User: The target is a type II toxin-antitoxin system RelE family toxin from Ferroplasma acidiphilum, and the binder is a nanobody.

Target sequence: MTFEIVLTNEAENFIKKCDKDIRNRILKSIRRLEDDPEIEKPLTSILTGLWSLRIVDYRAIYQIKNNKLTVVVIKIGHRKNVY

Starting nanobody: QVQLVESGGGLVQAGGSLRLSCAVSGRTSSIRTMGWFRQAPGKEREFVATINWSGGTTLYADSVKGRFTISRDTAKNMVFLQMNSLKIEDTALYYCAVARSNFLAAFAEGEGIDYWGQGTQVTVSS

Modelled complex:
């Protein structure tokens, strides 16, 4: 089952500011969610309903919309600042 | 196993319009995203526009927003680029490209593109 991946404007803006090498690594890692959106464990507490993809020093926060077969990447940031 | 044939290029005055076509043939059942790139002499190939095949969601480069429109005909396996208000800076070889992924933002960065066309020349004169 294959999910469509959609980035918010905030996530797109972050990627545009990245160096090419970092941008390509982030995009390649996010593309893995297309086939396996539950590759990571879900977040808990006030972040329930969200997921975090680990990308070296970066994190991508995303939602899984199972009924629409869509992954919405909400925010991307450095692991210490993204939450 | 997938062939892409572009057409519709040519010479046009600034402010004019052209419509590019890309016919997609072969083993097309796995293709999810289609789009256009362009390359001007001495420059790197750059993204122009992309469209999700099934849902029709689009993404455009900032330099062409409001002037260019991508569309597709799923029955004929064709993708189109309507180019309006053309500028001298739009002069380039325009390439059709396709991918098996649904990730438009990756497509726009050239990540995961599976097949490229040979290109059609667009020349905008003053």
């Amino acid at each position: 089952m294959t999910f469509e991946i959609v980035l918010t404007n905030e996530a797109e803006n972050f990627i545009k500011k990245c160096d090419k090498d970092i941008r390509n690594r982030i995009l390649k890692s996010i593309r893995r969610l297309e086939d396996d959106p539950e590759i990571e464990k879900p977040l808990t507490s006030i972040l329930t309903g969200l997921w975090s993809l680990r990308i070296v020093d970066y994190r991508a926060i995303y939602q899984i919309k199972n009924n629409k077969l869509t992954v919405v990447v909400i925010k991307i940031g450095h692991r210490k600042n993204v939450y | 196993q997938v062939q892409l044939v572009e057409s519709g290029g040519g010479l046009v005055q600034a402010g004019g319009s052209l419509r590019l076509s890309c016919a997609v043939s072969g083993r097309t059942s796995s293709i999810r995203t289609m789009g256009w790139f362009r390359q001007a002499p001495g420059k790197e190939r750059e993204f122009v526009a992309t469209i999700n095949w099934s849902g029709g969601t689009t993404l455009y480069a900032d330099s062409v927003k409001g002037r260019f429109t991508i569309s597709r005909d799923t029955a004929k396996n064709m993708v189109f680029l309507q180019m309006n208000s053309l500028k001298i800076e739009d002069t380039a070889l325009y390439y059709c490209a396709v991918a098996r992924s649904n990730f438009l933002a990756a497509f726009a960065e050239g990540e995961g593109i599976d097949y490229w066309g040979q290109g059609t020349q667009v020349t905008v004169s003053s």

How does this design sit on the target?

Expert: All the structures and effects on binding described here are computed predictions, not laboratory measurements. Residues are numbered sequentially along each chain, without an antibody numbering scheme.

The nanobody meets the target through its CDR3 loop. Binder F103 lies against target I5 and L7, on a strand, and L27, I30 and R31, on a helix. Next to it, binder S101 touches target R31 and hydrogen bonds to E34. Binder N102 rests on target E4 while its backbone hydrogen bonds to E34, and binder A105 touches target L7. Further along, binder E109 lies against target R23 and L27, forming a salt bridge with R23, and binder E111 touches target K28 and forms a salt bridge with R31.

User: Taking that as the incumbent, the best design so far, what does A to V at position 106 do?

Expert: Predicted binding is much weaker. Binder A106, in CDR3, only grazes target L27, and with valine there the nanobody cannot be placed reliably. One possible reason is that the loop has no room for a branched side chain. The starting design remains the incumbent.

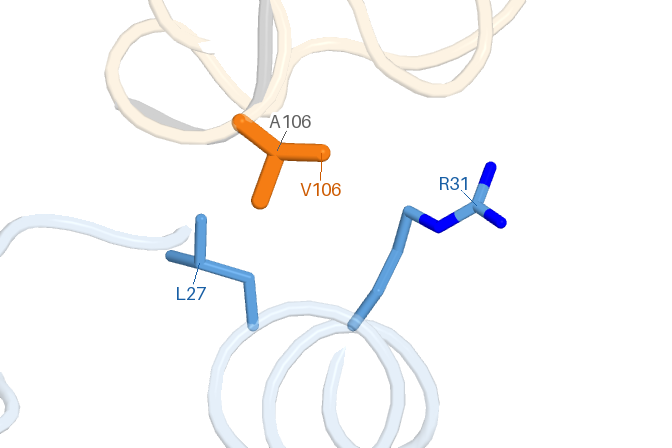
A to V at position 106, overlaid on the earlier pose, with the old side chain in gray, the new one in orange and target L27 and R31 in blue. These views use one predicted model apiece and draw its polar contacts as dashes; the description keeps to bonds found in a majority of the models.

User: What about N to Y at position 102 together with F to L at position 103?

Expert: This variant is a poorer predicted binder. In the incumbent, these CDR3 residues reach target E4 and E34 and the hydrophobic patch between strand and helix. The variant has no dependable pose, so its contacts are unknown. Tyrosine adds bulk and leucine removes an aromatic ring, but their effects cannot be separated here. Neither is kept.

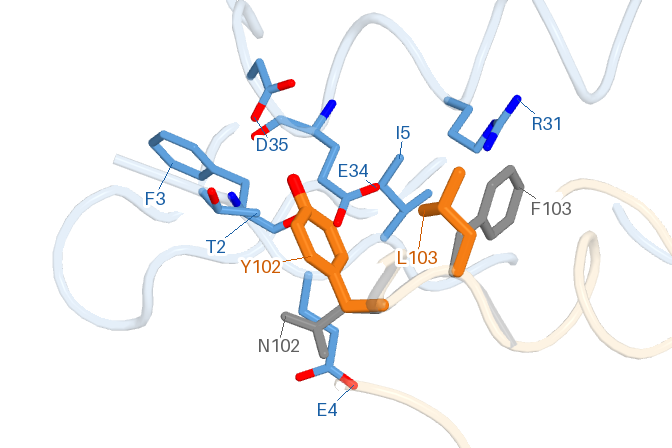
N to Y at position 102 and F to L at position 103, overlaid on the earlier pose near target E4, I5, R31 and E34.

User: And F to Y at position 103, alone?

Expert: Predicted affinity falls sharply, so F103 stays. The phenylalanine sits among target I5, L7, L27, I30 and R31, whereas the tyrosine variant finds no convincing placement. Tyrosine differs only by a hydroxyl, which suggests that this largely nonpolar site tolerates the added polarity or length poorly.

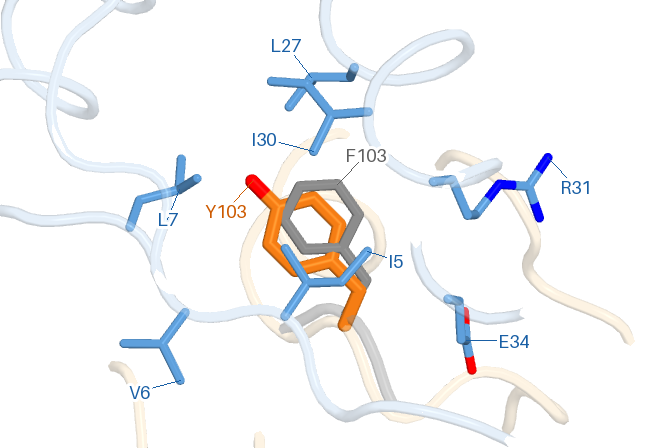
F to Y at position 103, overlaid on the earlier pose among target I5, L7, L27, I30 and R31.

User: What happens with G to R at position 55 plus A to W at position 105?

Expert: The pair is predicted to improve binding, and this variant becomes the incumbent. Binder G55, in CDR2, has no consistent target contact, while arginine reaches target E4 and forms a salt bridge. In CDR3, alanine touches only target L7, while tryptophan also covers E12, I15 and K16 and hydrogen bonds to E12. Binder K65 ends up near target K16, a potentially unfavorable meeting of positive charges. The new charge pair, the broader contact or both could explain the gain.

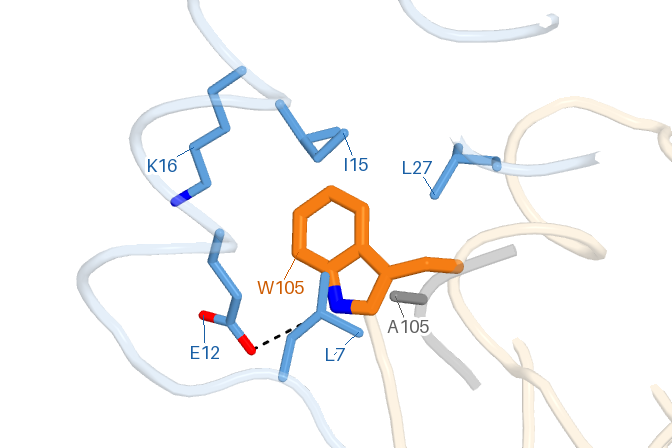
A to W at position 105, with target L7, E12, I15 and K16.

User: From there, how does R to N at position 55 with F to M at position 103 fare?

Expert: It is a far poorer predicted binder, and the incumbent stands. Neutral asparagine cannot reproduce the salt bridge to target E4, and methionine offers the hydrophobic patch a flexible chain in place of a flat ring. Either could matter, but the variant's placement is too uncertain to show new contacts.

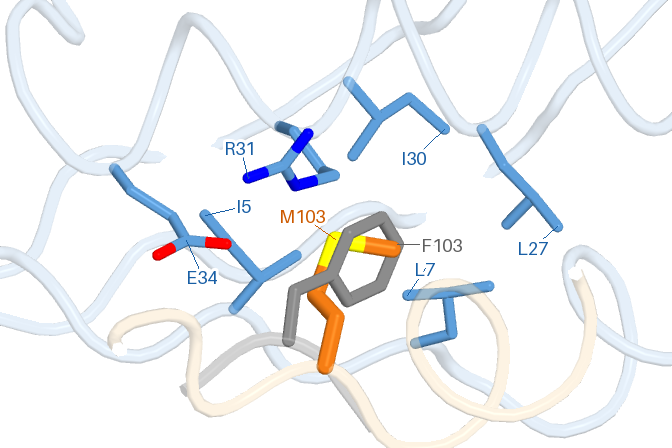
F to M at position 103, with target I5, L7, L27, I30 and R31.

User: What does S to F at position 101 do?

Expert: It is predicted to impair binding severely and is dropped. Binder S101 fits against target R31 and hydrogen bonds to E34; with phenylalanine, no reliable complex emerges. The ring cannot make that bond and is probably too large for the space.

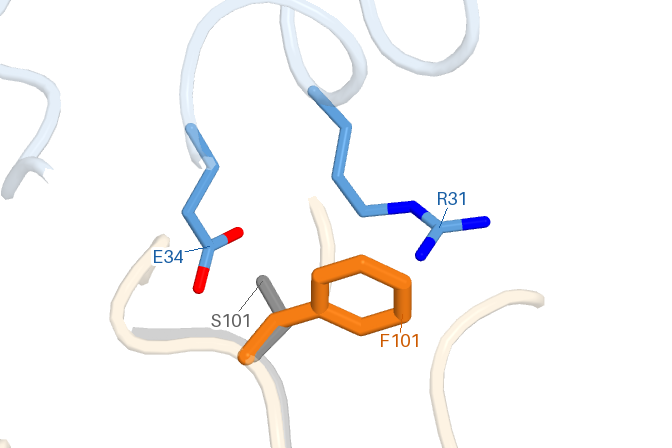
S to F at position 101, overlaid on the earlier pose beside target R31 and E34.

User: How about F to L at position 103 by itself?

Expert: Predicted binding is weaker. Leucine still touches target I5, L27, I30 and R31 but no longer reaches L7, and binder W105 loses its contact with that residue too. Binder N102 gains hydrogen bonds to target E34 and the backbone of F3 and I5, which apparently do not compensate. Leucine seems to fill the patch less completely, and phenylalanine is retained.

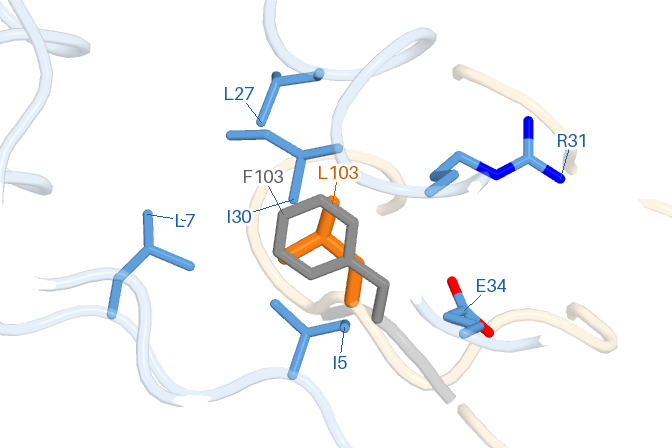
F to L at position 103, with target I5, L7, L27, I30 and R31.

User: And W to G at position 105?

Expert: Predicted affinity is essentially unchanged. Glycine gives up the tryptophan's contacts with target L7, E12, I15 and K16. Meanwhile, binder E111 picks up target L27, and binder K65 is no longer close to target K16, which may offset the loss. The tryptophan therefore seems to add little overall despite its broad footprint, pointing to binder R55 as the likelier source of their joint gain. The incumbent carries on with both R55 and W105.

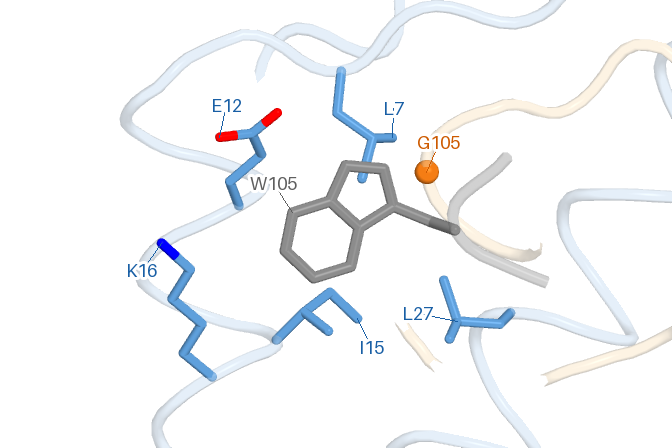
W to G at position 105, with target L7, E12, I15 and K16.

User: What comes of E to F at position 109?

Expert: Predicted binding is much stronger, making this the new incumbent. Phenylalanine at this CDR3 position forfeits the glutamate's salt bridge with target R23, but still lies against R23 and L27 and now reaches I15. Binder N102 gains a backbone-to-backbone hydrogen bond with target I5, binder W105 loses touch with target I15, and binder K65 is no longer near target K16.

The likely lesson is that this site is more hydrophobic than its arginine suggests. Isoleucine, leucine and the arginine's own hydrocarbon stem can all support an aromatic ring, while an exposed salt bridge is often worth little.

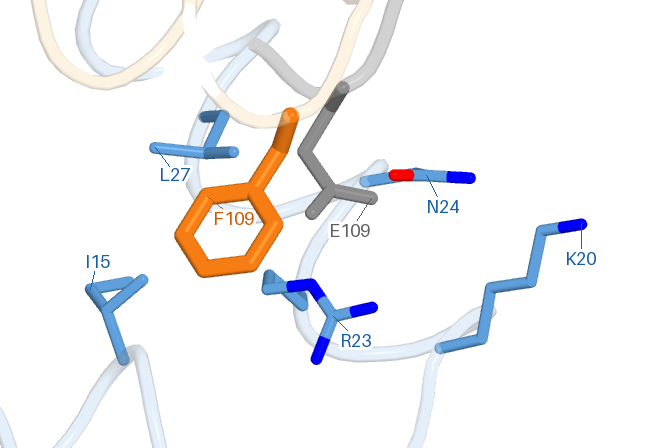
E to F at position 109, with target I15, R23 and L27.

User: On this incumbent, what does F to Y at position 103 do?

Expert: Predicted affinity falls steeply, and the change is discarded. Tyrosine touches the same target residues as phenylalanine: I5, L7, L27, I30 and R31. However, the backbone bond from binder N102 to target I5 disappears, as does the salt bridge from binder E111 to target R31. Accommodating the hydroxyl may shift the surrounding loop.

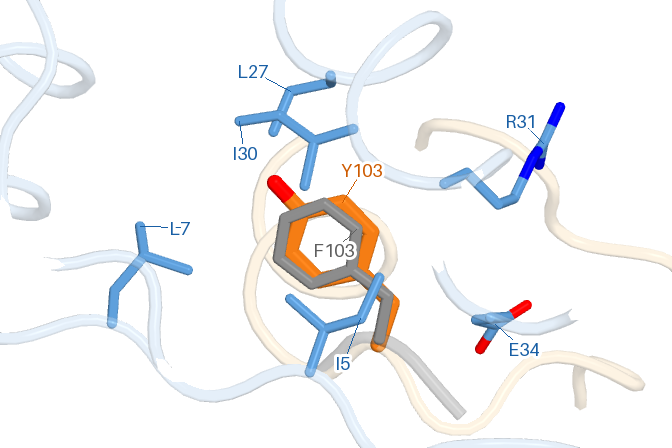
F to Y at position 103, with target I5, L7, L27, I30 and R31.

User: What about E to R at position 111?

Expert: This change is predicted to impair binding, so E111 stays. The CDR3 glutamate lies along target L27 and K28 and pairs with R31. Arginine touches only target N24, and binder N102 loses its backbone bond to target I5. A positive side chain is plausibly repelled by this basic stretch of helix.

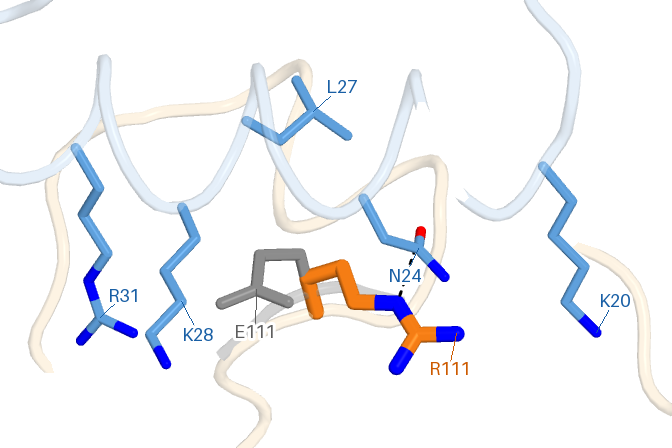
E to R at position 111, with target N24, L27, K28 and R31.

User: And S to E at position 101?

Expert: The variant is a much poorer predicted binder and is set aside. Serine's contacts with target R31 and E34 give way to a pose too uncertain to read. Although glutamate could in principle pair with the arginine, it is longer than serine and would bring a negative charge toward target E34 in place of a hydrogen bond donor.

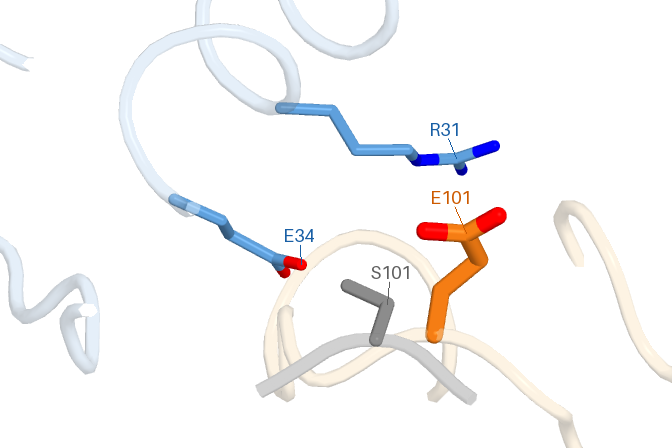
S to E at position 101, with target R31 and E34.

User: How does F to L at position 107 turn out?

Expert: Predicted binding is far weaker, so F107 is kept. Neither side chain at this CDR3 position makes a lasting target contact, so direct contacts do not explain the result. Elsewhere, binder S101 loses touch with target R31, and binder N102 loses its backbone bond to target I5. The ring may brace the loop from within.

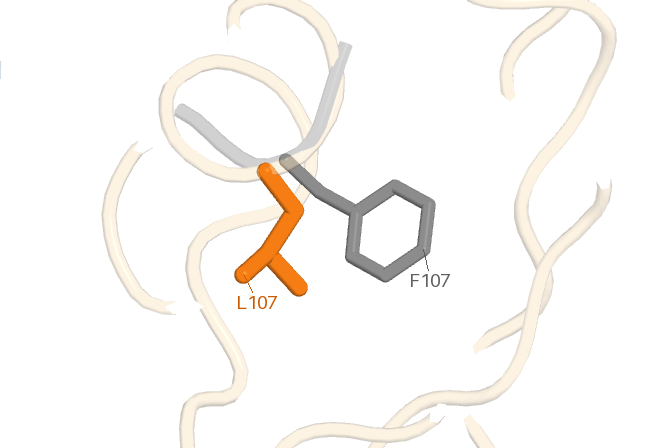
F to L at position 107, with no target residue close enough to be drawn.

User: What does F to L at position 109 do?

Expert: Predicted affinity falls a long way, leaving the incumbent in place. Leucine keeps contact with target R23 and L27 but misses I15. Binder E111 loses target K28 and its salt bridge with R31, and the backbone bond between binder N102 and target I5 goes as well. Hydrophobic character alone appears insufficient; the ring's reach and shape probably matter.

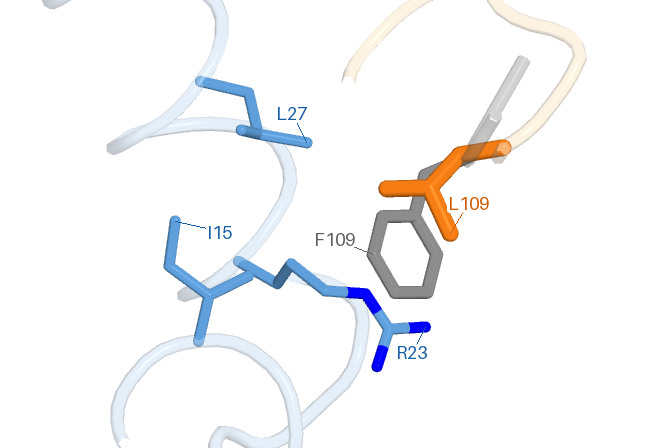
F to L at position 109, with target I15, R23 and L27.

User: And F to P at position 109?

Expert: It is predicted to impair binding greatly and is not carried forward. Where phenylalanine spans target I15, R23 and L27, the proline variant has no trustworthy placement. Proline is probably too compact to cover that surface, and its constrained backbone may also distort CDR3.

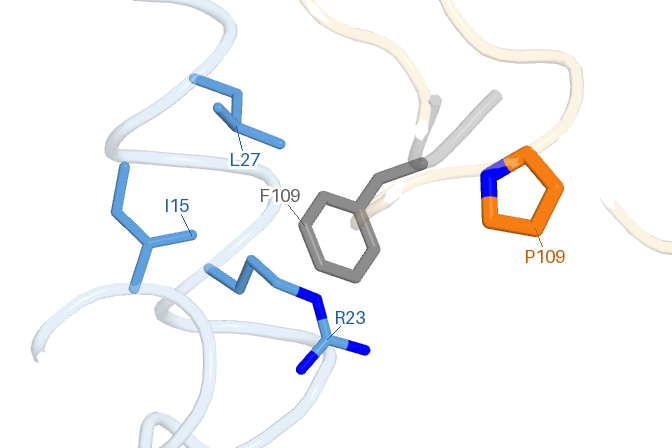
F to P at position 109, with target I15, R23 and L27.

User: What happens with T to A at position 33?

Expert: Predicted affinity rises, and this variant takes over as the incumbent. Position 33 is in CDR1, and neither threonine nor alanine holds a contact with the target. Its neighbor, binder R32, now hydrogen bonds to target T2 and forms salt bridges with E34 and D35. In exchange, binder N102 loses its contact with target E4 and its backbone bond to I5, and binder W105 loses its hydrogen bond to target E12. The smaller side chain may let CDR1 settle so that its arginine reaches the acidic residues.

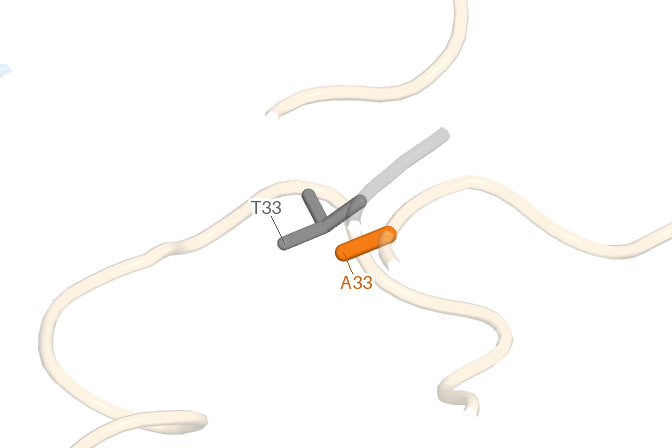
T to A at position 33, with no target residue close enough to be drawn.

User: How about S to I at position 101?

Expert: That makes a far poorer predicted binder, and serine stays. Isoleucine still touches target R31 but cannot hydrogen bond to E34. Binder N102 gains contacts with target F3 and E4 and a backbone bond to I5, while binder T57 loses touch with target E4. Taken with the phenylalanine and glutamate results, this suggests the site needs a small hydrogen bond donor.

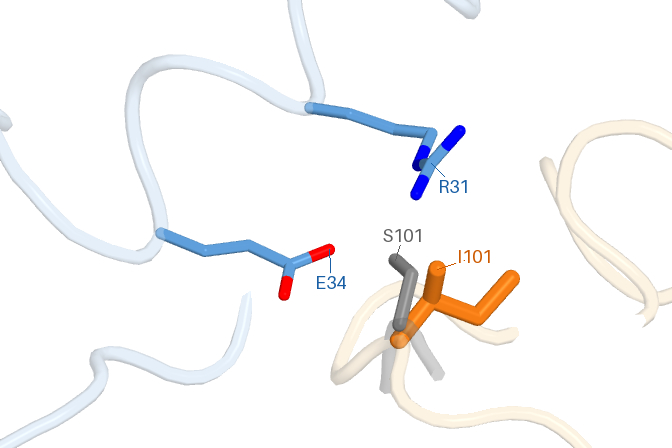
S to I at position 101, with target R31 and E34.

User: What does G to Y at position 112 do?

Expert: Predicted binding is weaker, and the incumbent holds. The CDR3 glycine only brushes target R31, whereas tyrosine lies against both K28 and R31. Neighboring binder E111 shifts to target N24, losing L27, K28 and its salt bridge with R31. The ring seems to displace interactions more useful than those it adds.

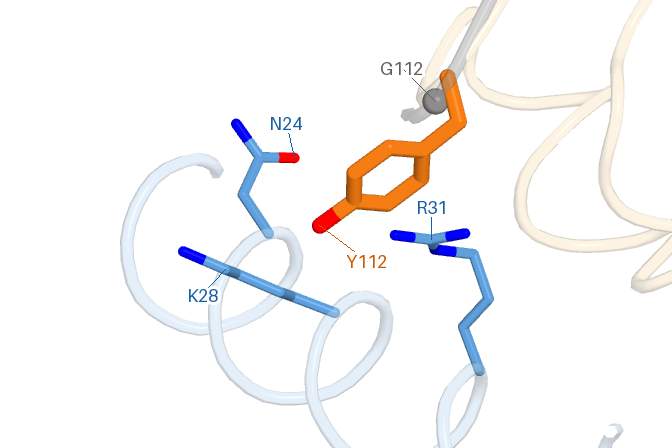
G to Y at position 112, with target N24, K28 and R31.

User: Which design is best overall, and what does this target want from a binder?

Expert: The best design combines T to A at position 33, G to R at position 55, A to W at position 105 and E to F at position 109. Its predicted binding is much stronger than the starting design's, and its interface is modelled with confidence.

Final nanobody: QVQLVESGGGLVQAGGSLRLSCAVSGRTSSIRAMGWFRQAPGKEREFVATINWSRGTTLYADSVKGRFTISRDTAKNMVFLQMNSLKIEDTALYYCAVARSNFLWAFAFGEGIDYWGQGTQVTVSS

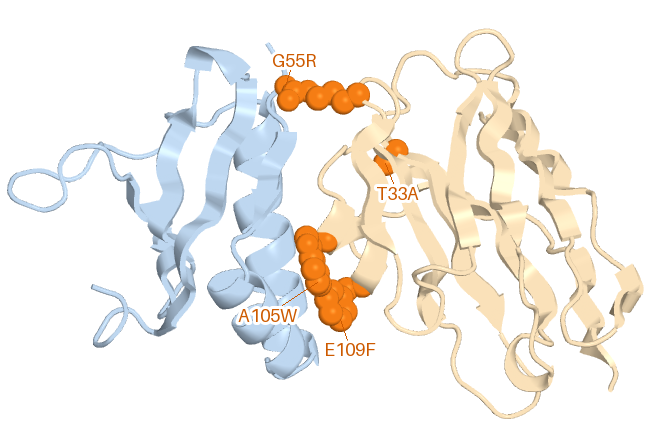
The whole final complex, with the target in pale blue, the binder in pale orange and the side chains that differ from the start as orange spheres.

The predictions favor an aromatic core in CDR3. Binder F103 fills the patch formed by target I5, L7, L27, I30 and R31, and binder F109 covers target I15, K16, R23 and L27. Binder W105 lies alongside on target L7, E12 and K16, though glycine does about as well in the earlier design where it is tried.

Around that core, they favor matched polar groups: a small donor at binder S101 for target E34, and an acid at binder E111 for target R31. Arginines suit the acidic edge. Binder R32 pairs with target E34 and D35 when position 33 is alanine. Binder R55 pairs with target E4 and hydrogen bonds to T70 and the backbone of K68 and L69, while binder N52 and T57 also hydrogen bond to target E4.

On the binder, the predictions argue against tyrosine or leucine at 103, leucine or proline at 109, larger side chains at 101, a positive charge at 111 and a bulky ring at 112. They also favor keeping A106 and F107, which have little or no contact with the target but may hold CDR3 in the shape it needs.